# Designing a nanobody against a GspH domain protein

The target is the general secretion pathway GspH domain-containing protein of *Desulfohalobium retbaense*.

Target sequence: MISSQGAELRSAVRSTRSHLMQARLEALKRYSTITFSLSQNGYNATNSDGNVLLFSKKFPRGVSAVVSSENEEFNFTPLGVVKNKNGRAKSFVFDVKNNKNDSVRMRISAAGNIKVMD

Starting nanobody, numbered sequentially along the chain: QVQLQESGGGLVQAGSSLRLACAATGSTFSDYYYGWYRQAPGKQRGMVAIIYDGGRTIYADSVKGRFTISRDNAKNTVYLQMNSLKPEDTATYYCHAFTPDFNLFSPNYPDYWGQGTQVTVSS

Predicted complex (target, then binder):
């Protein structure tokens, strides 16, 4: 069963997945490092080599990401490996939630695969 | 539908400070995120700093620790405090406004630019 708030959550997750895939593709296509920054209220991506803002997105009201600090940053690298800010290959997991405590888990593997976890 | 006007540029010696201001008119100031970009002769325009949701900021690596972006919603103005200026900082500096749902690759996400202010740093 999906409420209207559940539908908004699922739509936000689909958009986030699409933006993550766009960031990864840009890294490969441009042979550039794309930094994805996720905060509670939204995210952005920059091409760090060219100093270009690629996109910014604000979550709809009542939708937020669960982050361990002010924000989480990770890099899509030119060869497709995902790295943390220290340059280490790493997978990333985060939840997107609504005000009714529905949540959806997303995972980005170190190899660059982006999955929505059921 | 935001009009942006930069000010505060000039000729200074290396090691000096300058503060740029970007006055925004024509639309609700608080509906936008803002950034400063710069372009030196023969170079592509590049991001210097962005201020976005909740006052969060992004800086180009070359300016981290030296430049600070801020906004004053009461004055509809965005600032760039530039400390420890170097000759490499010489450029035309542009103010940029964009919506929270900006996407460079989508034709329907409007953004707005100022006319630019020149900063020249001599050694």
């Amino acid at each position: 069963m999906i409420s209207s708030q559940g539908a908004e959550l699922r739509s936000a997750v689909r958009s986030t997945r699409s933006h993550l895939m766009q960031a990864r593709l840009e890294a490969l296509k441009r042979y550039s490092t794309i930094t994805f920054s996720l905060s509670q209220n939204g995210y952005n991506a920059t091409n760090s080599d060219g100093n270009v803002l690629l996109f910014s997105k604000k979550f709809p009201r009542g939708v937020s990401a669960v982050v361990s600090s002010e924000n989480e940053e990770f890099n899509f690298t030119p060869l497709g490996v995902v790295k943390n800010k220290n340059g280490r290959a790493k997978s990333f997991v985060f939840d997107v939630k609504n005000n009714k405590n529905d949540s959806v888990r997303m995972r980005i593997s170190a190899a660059g695969n982006i999955k929505v976890m059921d | 539908q935001v009009q942006l006007q930069e000010s505060g540029g000039g000729l200074v010696q290396a090691g000096s400070s300058l503060r740029l201001a970007c006055a925004a008119t024509g639309s609700t100031f608080s509906d936008y995120y803002y950034g400063w970009y710069r372009q030196a002769p023969g170079k592509q325009r590049g991001m210097v700093a962005i201020i976005y949701d909740g006052g969060r900021t992004i800086y180009a690596d070359s300016v981290k620790g030296r430049f600070t972006i801020s906004r004053d919603n009461a004055k509809n103005t965005v600032y760039l405090q530039m400390n420890s200026l170097k000759p490499e900082d010489t450029a035309t500096y542009y103010c940029h406004a964009f919506t929270p749902d900006f996407n460079l690759f989508s034709p329907n996400y409007p953004d707005y630019w100022g006319q630019g202010t020149q900063v020249t740093v001599s050694s």

Every structure here is a computer prediction, and every outcome is calculated from the modelled interface rather than measured.

## CDR3 around positions 99 to 101

Is T99P likely to harm binding? No, it is predicted to help, and it becomes the baseline. Neither threonine nor proline here keeps a steady hold on the target, but CDR2's contacts shift. Binder D53 leaves target N41 for a salt bridge with K58, and binder R56 trades its hydrogen bond to target E70's backbone for one with N71. Proline may act indirectly, by stiffening CDR3.

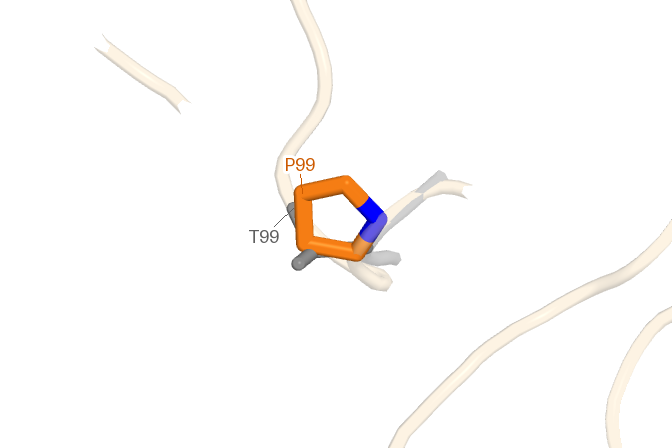
T99P, with no target residue near enough to draw; close-ups show old side chains gray, new ones orange and target residues blue. These views use one predicted model apiece and draw its polar contacts as dashes; only those that persist from model to model count as bonds in the text.

Does D101Y leave binding increased, decreased or unchanged? Greatly decreased, in the prediction. The aspartate forms a salt bridge with target K57 and a hydrogen bond to the backbone of K58, whereas the variant cannot be placed reliably. A bulky, neutral ring probably suits these lysines less than a compact negative charge does.

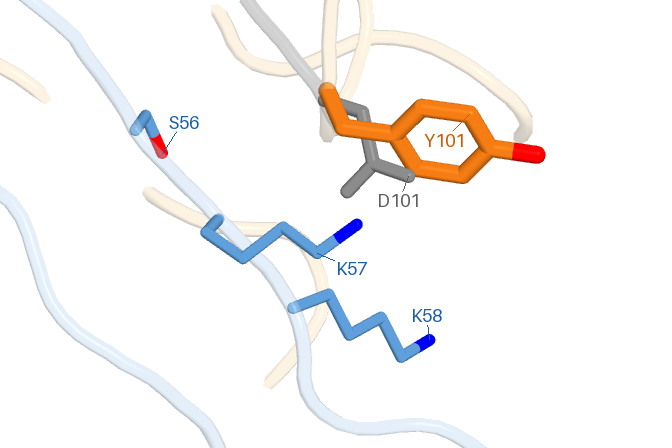
D101Y laid onto the baseline pose, with target S56, K57 and K58.

Say we put P100R into the binder: gain, loss or no real change? A large predicted loss. Proline rests against target K58, and with arginine no dependable binding arrangement emerges. Charge repulsion could contribute, as could losing proline's shape.

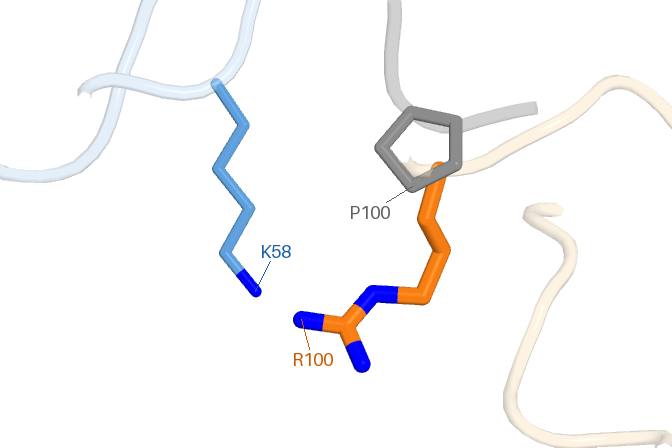
P100R laid onto the baseline pose, with target K58.

Is the uncharged replacement P100T likely to be harmful? Yes, severely so in the model. Again the proline that meets target K58 is gone and the binder's placement becomes uncertain, which suggests that charge is not the whole explanation.

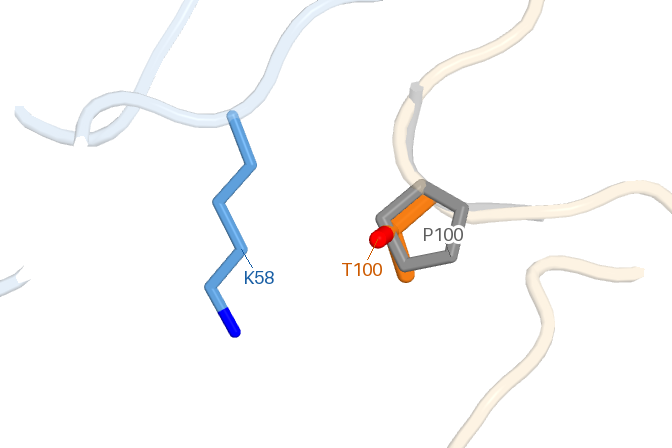
P100T beside target K58.

## CDR2 and CDR1

How would you classify binding after Y52F: increased, decreased or unchanged? Increased, by prediction, and this replacement joins the baseline. Removing the hydroxyl costs a hydrogen bond to target N44, but the ring still lies against that residue, and binder R56 now bonds to it instead. The ring seems to be the useful part.

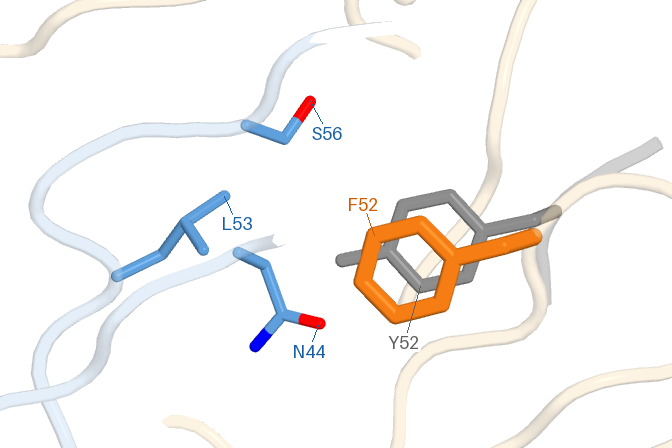
Y52F with target N44, L53 and S56.

Suppose we introduce R56G: gain, loss or no real change? A predicted loss. Arginine's long, polar side chain hydrogen-bonds to target S37, S39 and N44 and leans on N71. Glycine reaches none of them, and a new contact between binder I58 and target N44 apparently cannot compensate.

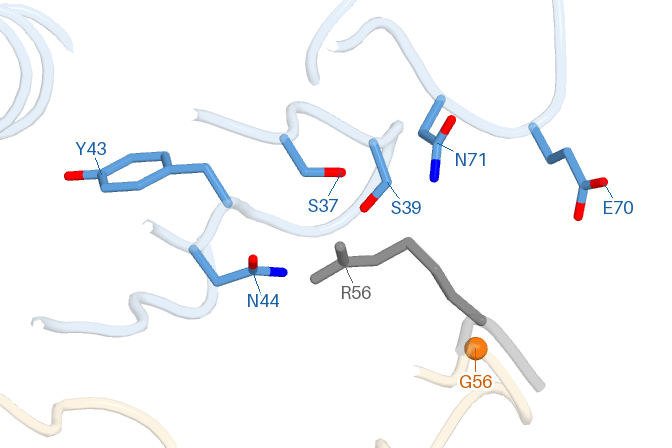
R56G with target S37, S39, Y43, N44, E70 and N71.

Is T28I, in CDR1, likely to harm binding? No, it is predicted to be neutral, and the baseline stands. Neither side chain steadily touches the target, so the added hydrophobic surface has no evident partner.

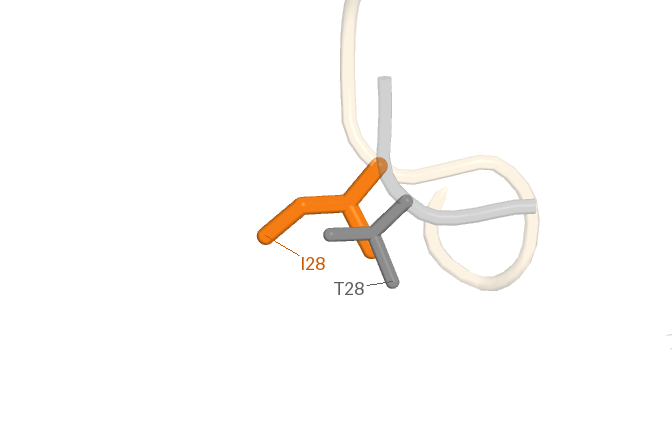
T28I, with no target residue close enough to show.

Does binding rise, fall or hold with G54Y? It is predicted to fall. Glycine only grazes target E70, while tyrosine settles against target N41. Meanwhile, binder R56 loses its packing against target S39 and its hydrogen bond to N44, so the new contact may come at a more useful neighbour's expense.

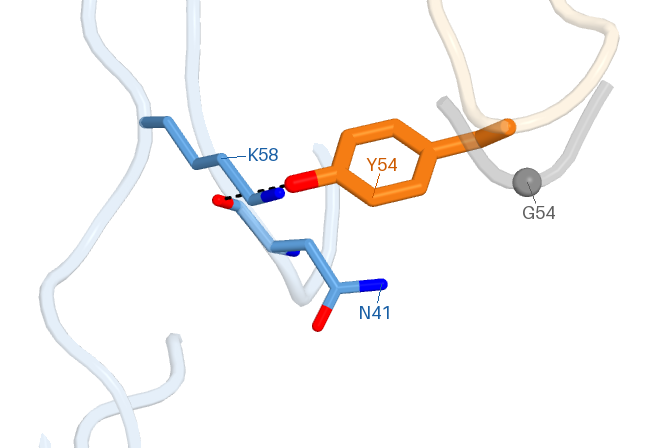
G54Y with target N41 and K58.

## Loop contacts with the target's helix and strands

Say we make F105H in CDR3: gain, loss or no real change? No real change is predicted, and phenylalanine stays. Its ring lies against target E26, on a helix, and L54, on a strand. Histidine substitutes a hydrogen bond to E26, apparently an even trade.

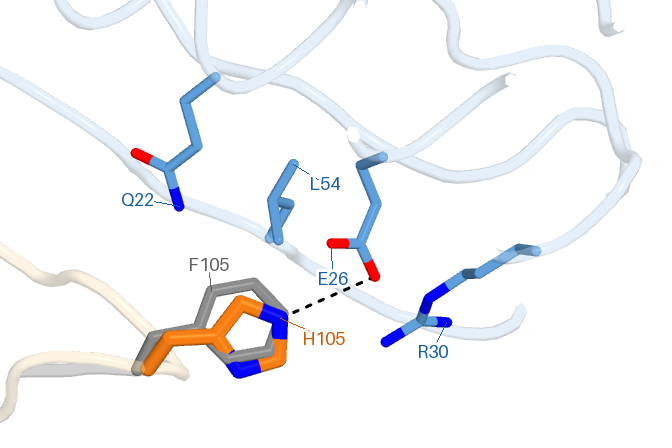
F105H with target Q22, E26, R30 and L54.

Should we expect D53E, in CDR2, to hurt binding? No, the computed effect is neutral, so aspartate remains. Glutamate preserves the salt bridge to target K58 and adds some packing against it. The flexible lysine seems to accommodate an acid of either length.

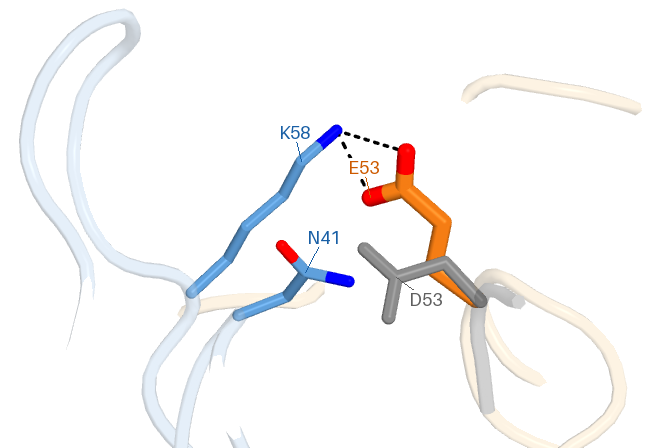
D53E with target N41 and K58.

Is binding increased, decreased or unchanged by L104Y? Essentially unchanged in the model, and leucine is retained. Tyrosine keeps both the backbone hydrogen bond and the packing with target L54, and also reaches V52. However, binder N103 loses its hydrogen bond to target Q22, perhaps cancelling any benefit.

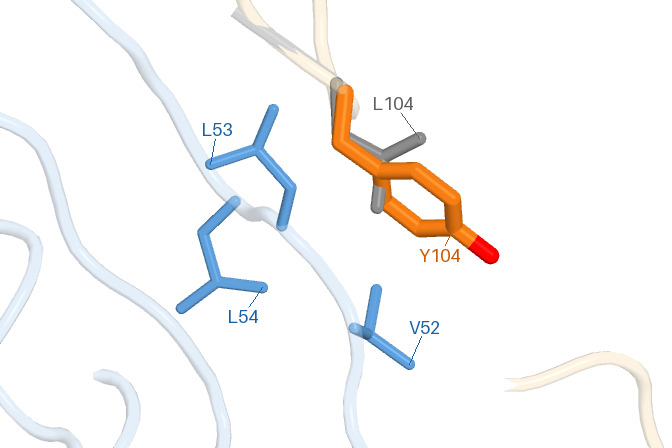
L104Y with target V52, L53 and L54.

What if we build Y33W into CDR1: gain, loss or no real change? A predicted loss. Tyrosine merely brushes target S56 and K58, while the larger tryptophan presses against both. The contacts do not explain this result, a reminder that closer contact need not mean a better fit.

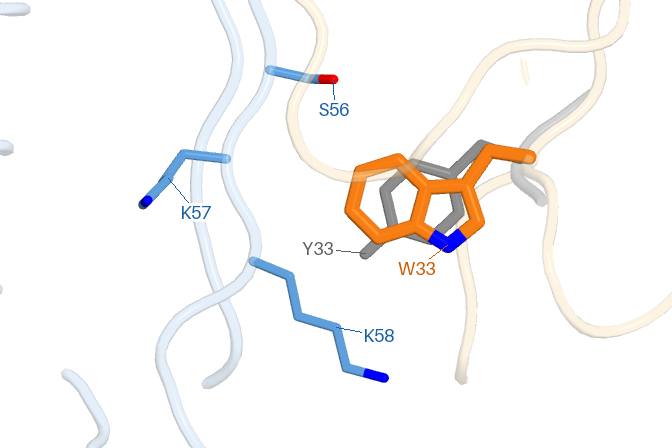
Y33W with target S56, K57 and K58.

## CDR2 position 52 and the CDR3 loop

Is F52G likely to be harmful? Yes, predicted binding drops sharply. Glycine has no ring to set against target N44, and binder R56 loses its hydrogen bond there too. Binder I58, A60 and D61 gain contacts with target N44, N51 and D49 respectively, without rescuing the variant. Together with Y52F, this suggests that the hydroxyl is dispensable but the ring matters.

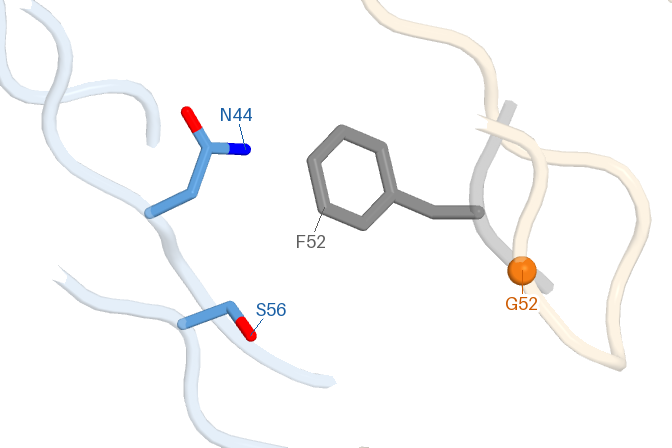
F52G with target N44 and S56.

Where does P100L leave binding: increased, decreased or unchanged? Decreased, by prediction. In the current baseline, proline touches target K58 while its backbone hydrogen-bonds to S56 and K57. Leucine keeps the K58 contact but loses those bonds, so proline's ring may hold the backbone in the shape they require.

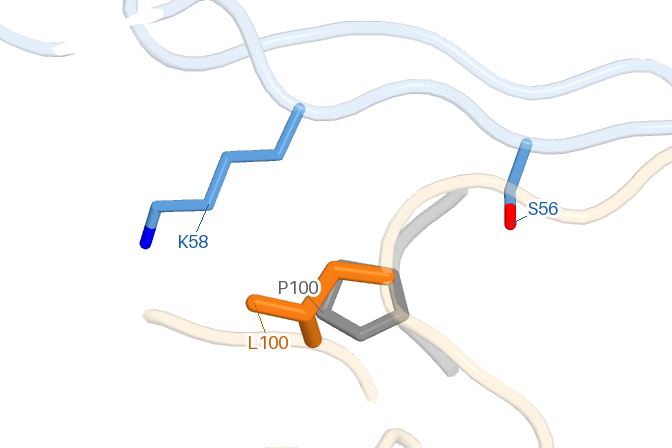
P100L with target S56 and K58.

Say we try F102G: gain, loss or no real change? A large predicted loss, with no reliable placement of the binder. Phenylalanine covers target L53 while its backbone pairs with that of S56. Glycine removes the hydrophobic side chain and probably loosens the loop too.

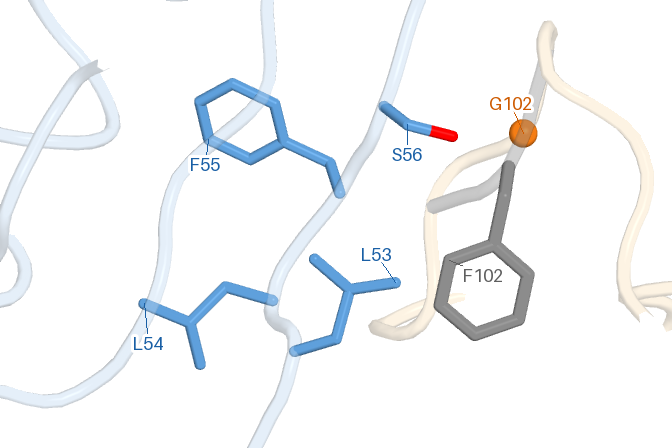
F102G with target L53, L54, F55 and S56.

Is P110E likely to damage binding? No, it is predicted to help, and it enters the baseline. Neither residue makes a lasting contact with the target, but binder F105 now also rests against target Q22. The replacement may let CDR3 settle differently, though the contacts cannot tell us whether losing proline or gaining glutamate is responsible.

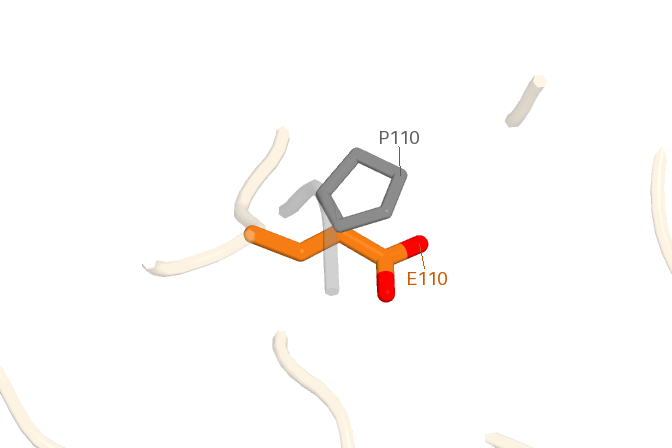
P110E, with no target residue within drawing distance.

Would you class binding with P100Y as increased, decreased or unchanged? Decreased, in the model. Tyrosine still meets target K58 and keeps the backbone hydrogen bond to S56, but the bond to K57's backbone disappears. As with the other replacements here, proline's constrained geometry seems hard to imitate.

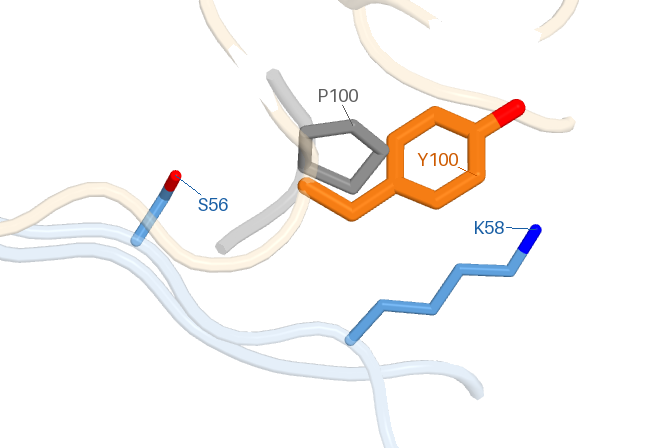
P100Y with target S56 and K58.

## The interface as a whole

The best design is T99P+Y52F+P110E, which has a confidently modelled interface and far better predicted binding than the starting nanobody.

Its sequence: QVQLQESGGGLVQAGSSLRLACAATGSTFSDYYYGWYRQAPGKQRGMVAIIFDGGRTIYADSVKGRFTISRDNAKNTVYLQMNSLKPEDTATYYCHAFPPDFNLFSPNYEDYWGQGTQVTVSS

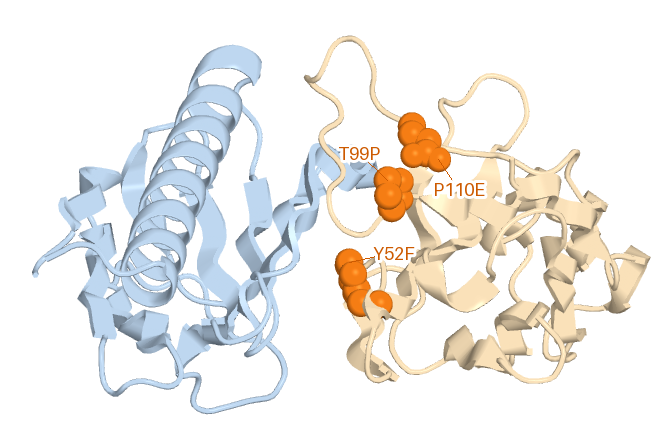
The final complex, with the target pale blue, the binder pale orange and side chains that differ from the start as orange spheres.

What, then, does this target want? The predictions favor a CDR3 whose backbone pairs with the target strand from L54 to K58. That means proline at binder position 100, aspartate at 101 facing target K57, and a large hydrophobic residue such as phenylalanine at 102 over target L53, which binder I50 and F98 also touch. Proline at 99 and glutamate at 110 appear to help indirectly.

In CDR2, they favor phenylalanine at 52 against target N44, either acid at 53 for target K58, and arginine at 56 to reach the target's polar S37, N44 and N71. Elsewhere, the binder tolerates isoleucine at 28, tyrosine at 104 and histidine at 105, without clear benefit.

The predictions argue against replacing binder P100, swapping D101 for a neutral aromatic, stripping positions 52, 56 or 102 down to glycine, and adding bulky rings at 33 or 54, even when those rings create new contacts.